# Substitutions in a minibinder against an ArpU family transcriptional regulator

The target is an ArpU family transcriptional regulator, and the sequence used here may cover just one of its domains.

Target sequence: MLLFKEANVDKTASNVKEFLTNDYQKLCAIAGANIKSPAISGLPTAPPAGNSKETQITEVMWARDILRIINQSINACSADSRKILLGKMDFEKDYILQNDLGVSHTKFYSMLRFAYNEFADAFEYRGRPLLKNKADLHIYDQ

Starting design, a 65-residue minibinder: LDIEEVKSYIDKQNNFILDEIIIEYAKENGLSLKEAFKVIIKELEENGLDYQAFLMKKRFPLLAE

The two are predicted to dock like this:
Amino acid sequence: MLLFKEANVDKTASNVKEFLTNDYQKLCAIAGANIKSPAISGLPTAPPAGNSKETQITEVMWARDILRIINQSINACSADSRKILLGKMDFEKDYILQNDLGVSHTKFYSMLRFAYNEFADAFEYRGRPLLKNKADLHIYDQ
Amino acid sequence: LDIEEVKSYIDKQNNFILDEIIIEYAKENGLSLKEAFKVIIKELEENGLDYQAFLMKKRFPLLAE
């Protein structure tokens, strides 16, 4: 008798990979945005409409909070998973990571899928207070 | 109940073994499956394993209701 429910390992891993490569880069771009103070003297500009500078600052802080949660979630993973995740995010070639770990081809891709699924667990737990349901990267079958 | 062993199975995603642990604990202690699950969750939380307790509730949603 099976008392548990399990996410689809492969679909979850694909979703996490996309998050850590695509959404992570978008967050880094937002977090690196510079917000200049308004000119107090001399420069002719129309005043900005509404709270646009406050909105930009809020988006930067939001992105930095998510990036912090991502880093904490990676650090909560097992040591081998952490190495794999950091290497993938730095665009290291898979054969380099495999050789560094000293494992077979089959074992490496098993460890890669495990690493992505371990991240999904850690990120959901740590991201829930800020992101609610959006922290859940798991994909389930019907 | 060996809480370090339970933690290890949670971390390694050995859900079939966790299923067996819940069933055997309930059997050995005359508990329902939900009662056994609640005891295991309480033991995890009392040992500072809130993350593992969260994972158990996620993986065994019918027992966590």

The site has two parts. One is the target's N-terminal loop, M1 to E6, which includes the hydrophobic run L2, L3 and F4. The other is a helical surface from F114 to R128 that mixes aromatic and charged side chains, together with loop residues D136, H138 and Y140. The binder's helix 2 lies against the N-terminal loop, and its helix 4 against the helical surface.

All structures and outcomes here are computed, and none has been confirmed by experiment. Each design makes one substitution in the baseline, meaning the best design so far.

## D19Q

Next to the baseline, the D19Q variant is predicted to bind the target better. In binder helix 2, D19 rests against target L2, L3 and F4 and hydrogen bonds to the L3 backbone. Q19 gives up the L2 contact, keeps the rest and adds a hydrogen bond to the M1 backbone. Binder N15 also gains one to target E6.

A neutral amide can both donate and accept hydrogen bonds, and it probably costs less than a carboxylate to place beside hydrophobic residues. D19Q joins the baseline.

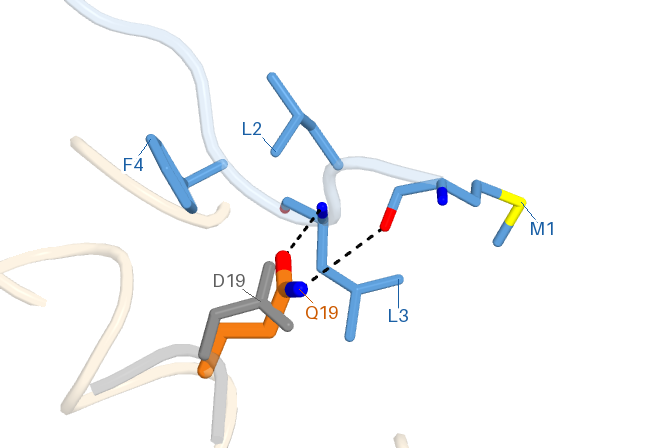
D19Q beside target M1, L2, L3 and F4, with the old side chain in gray, the new one in orange and target residues in blue. Throughout, dashed lines are the polar contacts of just the one model drawn; some don't hold up in repeat predictions, and the text doesn't count them.

## F54Y

When F54Y is applied, binding is expected to weaken. F54, in binder helix 4, lies against target E124, Y125 and R128. Y54 keeps all three contacts and adds a hydrogen bond to E124, so the contacts do not explain the loss. Possibly the hydroxyl costs more to strip of water than its bond returns. F54 stays.

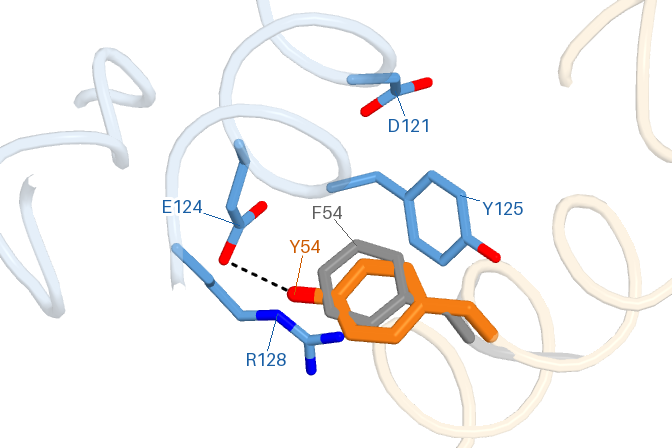
F54Y with target D121, E124, Y125 and R128.

## R59Y

R59Y, in binder helix 4, disfavors binding in the prediction. Both residues form a backbone-to-backbone hydrogen bond with target K5, but arginine's salt bridge to target D121 becomes a neutral hydrogen bond with tyrosine. New contacts from binder K58 to target H138 and Y140 do not make up the difference. D121 appears to prefer a positive partner, and R59 stays.

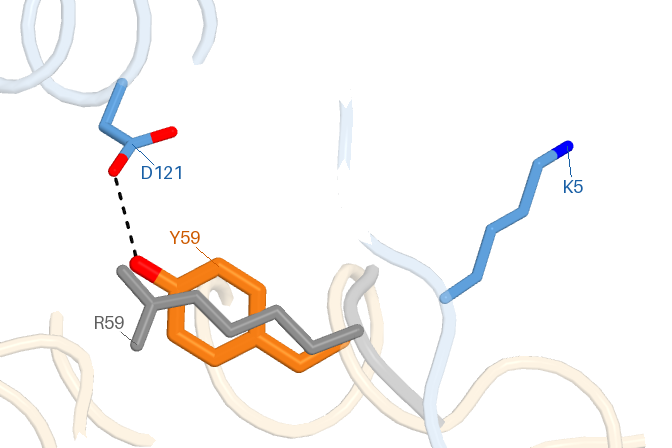
R59Y with target K5 and D121.

## F16Y

The modelled F16Y complex holds together about as tightly as the baseline. In binder helix 2, F16 touches target F4 in this model, while Y16 touches both F4 and L2. The ring is preserved, and the hydroxyl finds no hydrogen-bond partner on the target. The baseline keeps F16.

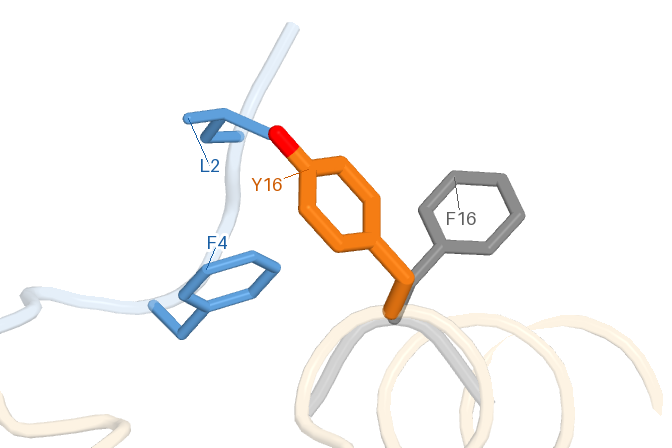
F16Y with target L2 and F4.

## Q13R

In predicted binding, the Q13R variant is improved. Q13 sits in the binder loop before helix 2 and leans on target F114. R13 keeps that contact and adds a salt bridge to target D121, the aspartate that also pairs with binder R59.

Arginine likely suits this spot because its long side chain can lie along an aromatic ring while bringing a positive charge to the acid. The baseline now carries D19Q and Q13R.

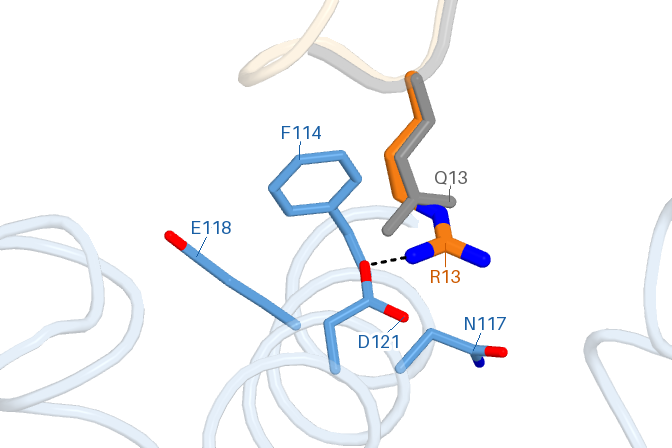
Q13R with target F114, N117, E118 and D121.

## Y51H

Against the baseline, the Y51H variant is predicted to bind far worse. Y51, in binder helix 4, fits against target D121, A122 and Y125 and hydrogen bonds to the A122 backbone. H51 still touches A122 and Y125 but loses both the hydrogen bond and the D121 contact. The smaller ring probably cannot reach as far as tyrosine's hydroxyl. Y51 stays.

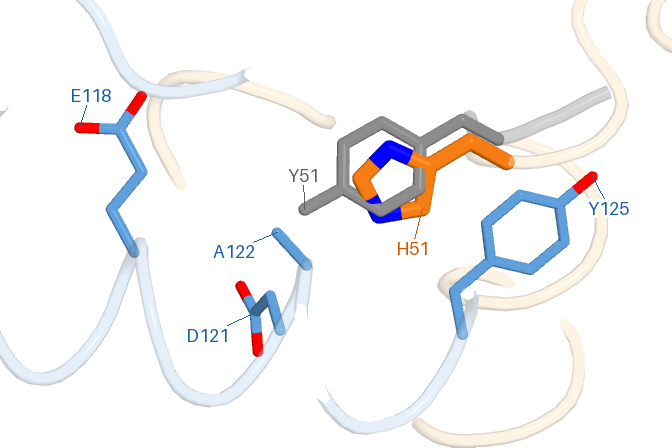
Y51H with target E118, D121, A122 and Y125.

## K12L

With K12L, binding should remain about the same. Lysine and leucine alike only graze target F114 from binder helix 1, so the added hydrophobicity has little to act on. Elsewhere, binder R13 gains a hydrogen bond to the target N117 backbone, while binder N15 loses its bond to target E6. The substitution is not kept.

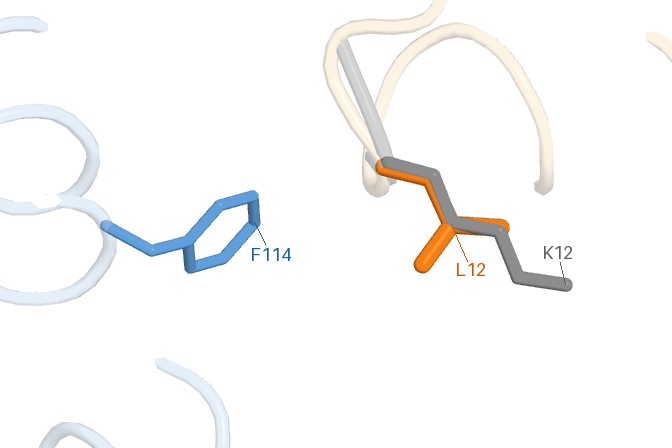
K12L with target F114.

## F16E

F16E has a roughly neutral influence on computed binding. In the current baseline, binder F16 touches target L2 and F4, whereas E16 touches only F4. That an acid can replace the ring suggests this position contributes little and may be exposed enough to keep a charge in water. F16 remains.

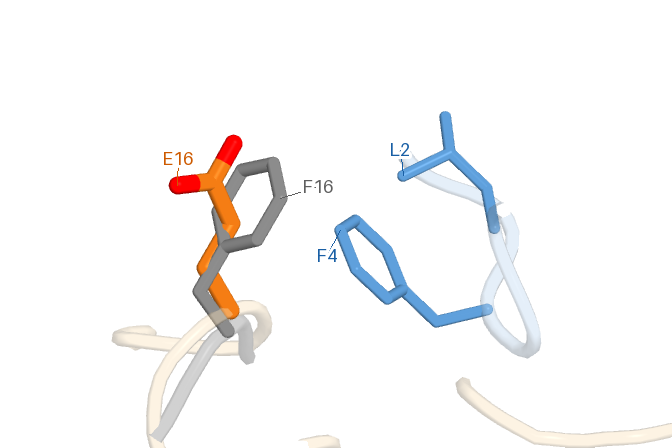
F16E with target L2 and F4.

## F16Y with R13 present

The F16Y complex, now built on the baseline containing R13, is again predicted to be about as tight as its parent. Both rings contact target L2 and F4, and the hydroxyl still makes no bond to the target. The baseline is unchanged.

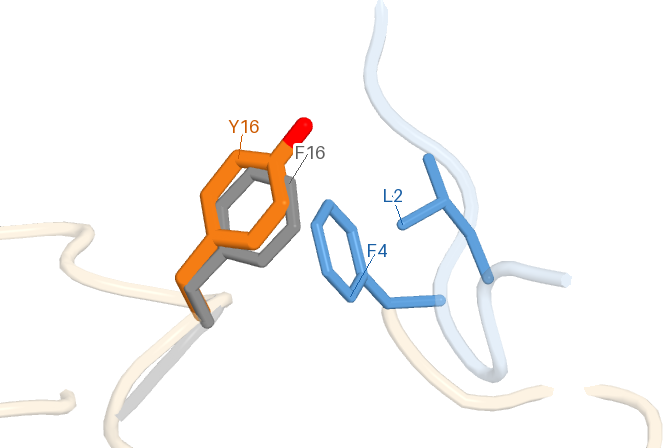
F16Y with target L2 and F4.

## P61R

Predicted binding is essentially unchanged by P61R. P61, in the binder loop after helix 4, rests against target K5. R61 keeps that contact but brings two positive charges close together, and binder L62 now also touches K5. The repulsion may be softened by water or offset by the added contact. P61 stays.

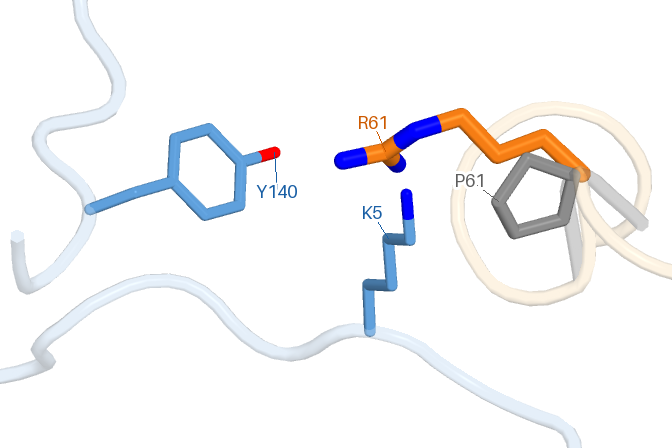
P61R with target K5 and Y140.

## F54M

Compared with the baseline, the F54M variant is expected to bind far worse. Where binder F54 spans target E124, Y125 and R128, M54 reaches only Y125. Binder K58 picks up target H138 without rescuing the design.

Methionine is hydrophobic, but it probably lacks the broad, flat face needed to cover all three residues. Taken with F54Y, this points to a preference for an aromatic ring without a polar tip. F54 is retained.

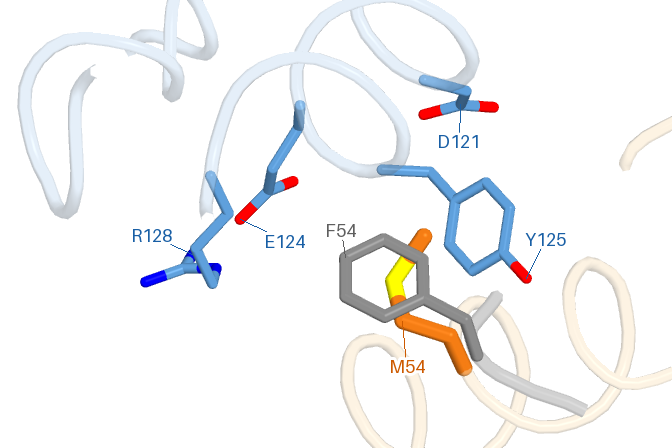
F54M with target D121, E124, Y125 and R128.

## L33S

When L33S is applied, binding should hold at about the same level. L33 reaches target L3 from binder helix 3, and the small, polar serine hardly meets it. Binder Q19, I23, F60 and L63 also surround L3, which may be why this one contact is dispensable. L33 stays.

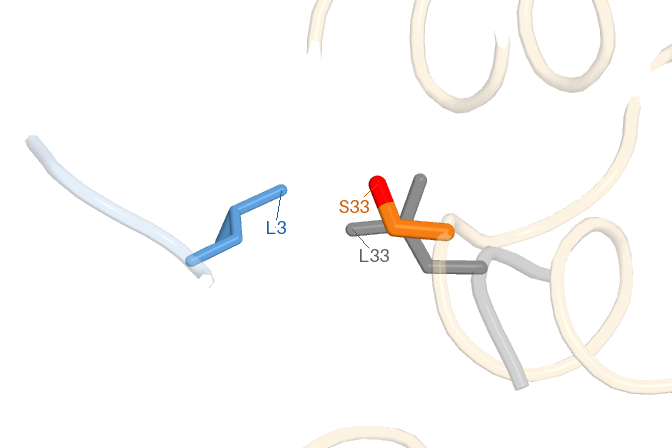
L33S with target L3.

## F16M

F16M has little influence on modelled binding. Binder M16 keeps the contact with target F4 and drops the one with L2, as glutamate does. Aromatic, acidic and flexible hydrophobic side chains all perform alike here, so the L2 contact seems to matter little. F16 remains.

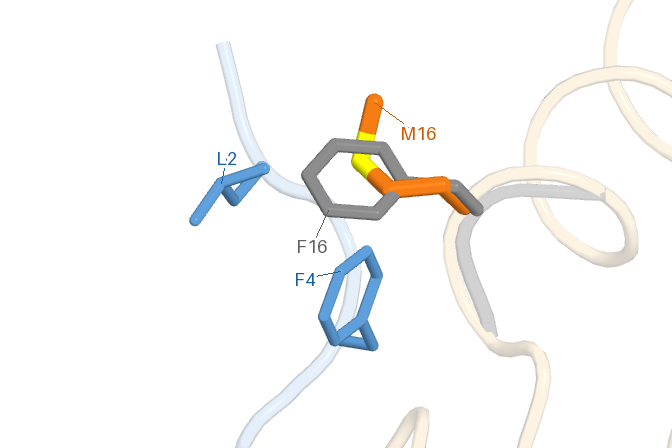
F16M with target L2 and F4.

## Y51W

The Y51W complex is predicted to be far less tight than the baseline. Like histidine, binder W51 touches target A122 and Y125 but lacks tyrosine's D121 contact and its hydrogen bond to the A122 backbone. A larger ring system fails in the same way as a smaller ring, which suggests that tyrosine's shape and hydroxyl placement matter more than aromatic area. Y51 stays.

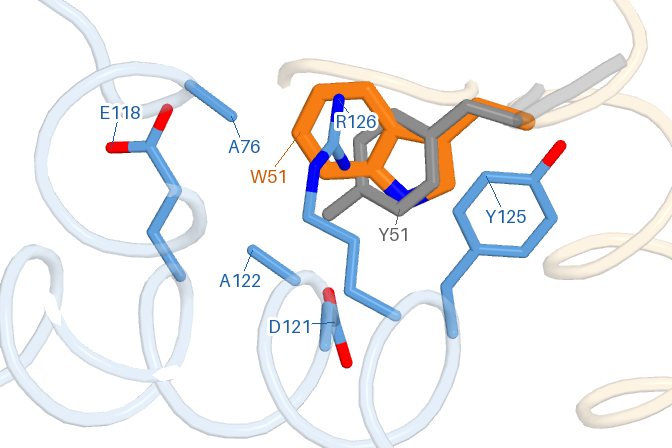
Y51W with target A76, E118, D121, A122, Y125 and R126.

## Y51R

In computed binding, the Y51R variant is severely impaired. Of tyrosine's partners on the target, R51 keeps only Y125, and it hydrogen bonds to the backbone of target A76 instead of A122. Binder K58 gains a hydrogen bond to target Y140, but the binder loses its R13 contact with F114, its N15 bond to E6 and its L33 contact with L3.

These scattered losses suggest that Y51 helps seat the whole binder, and that a hydrogen bond to another spot is no replacement. Y51 is retained.

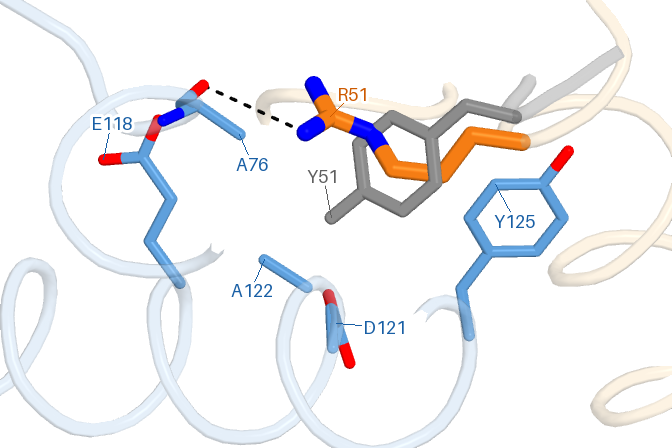
Y51R with target A76, E118, D121, A122 and Y125.

## D50F

Next to the baseline, the D50F variant is predicted to bind about equally well. Although it neighbors Y51 in binder helix 4, position 50 only skims target Y125, as either aspartate or phenylalanine. The new ring apparently sits too far out to stack usefully. D50 stays.

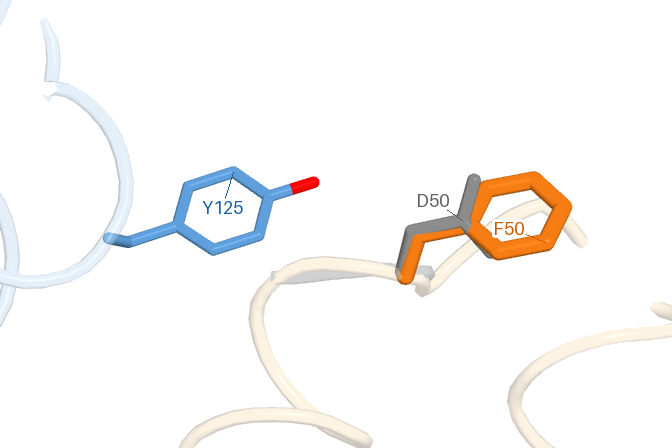
D50F with target Y125.

## D11M

With D11M, binding should stay much as it is. D11, in binder helix 1, just brushes target F114, and M11 brushes F114 and E118. Neither makes a substantial contact, which fits a position on the rim of the interface. D11 stays.

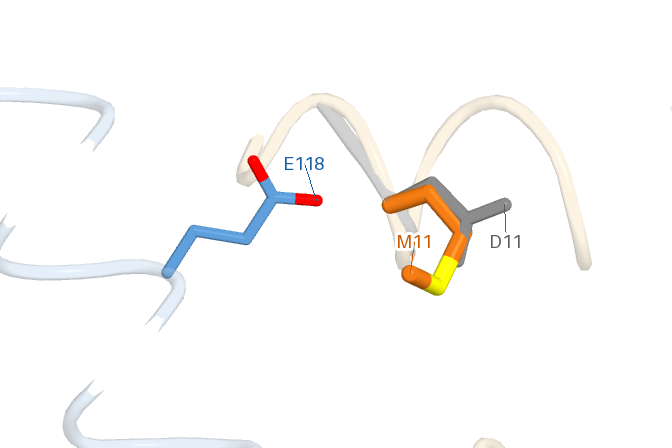
D11M with target E118.

## The final design

The best design overall carries D19Q and Q13R. It is predicted to bind far better than the starting design, and its interface is modelled with confidence.

Final sequence: LDIEEVKSYIDKRNNFILQEIIIEYAKENGLSLKEAFKVIIKELEENGLDYQAFLMKKRFPLLAE

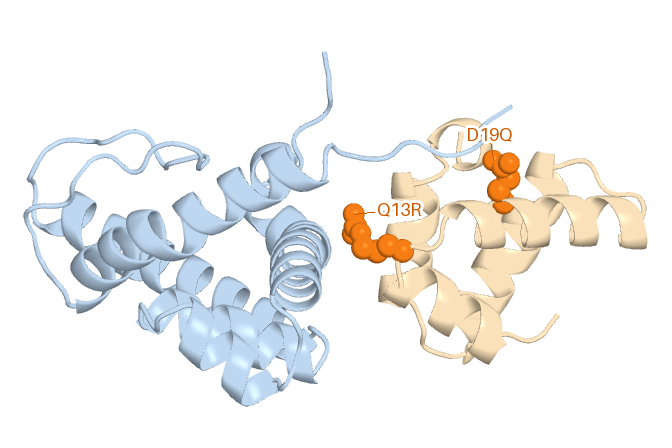
The final complex, with the target in pale blue, the binder in pale orange and the side chains that differ from the start as orange spheres.

## What this target wants from a binder

On the target's helical surface, the predictions favor two specific aromatic residues from binder helix 4. Position 51 needs tyrosine, lying against target D121, A122 and Y125 and bonding to the A122 backbone. Position 54 does best as phenylalanine, spread across target E124, Y125 and R128. They also favor positive charge around target D121, supplied by binder R13 and R59. Binder K58 pairs with target E124 and D136, though its contribution is untested.

At the target's N-terminal loop, the predictions favor glutamine over aspartate at binder position 19, where it bonds to the M1 and L3 backbone. Binder I23, F60 and L63 provide hydrophobic contacts with target L3, but are also untested. Binder positions 16, 33 and 61 tolerate the substitutions tried, and hydrophobic residues at rim positions 11, 12 and 50 bring no predicted gain.

The changes to avoid are histidine, tryptophan or arginine at binder position 51, methionine or tyrosine at 54, and tyrosine in place of the charged R59. An extra hydrogen bond or a larger side chain does not by itself improve predicted binding.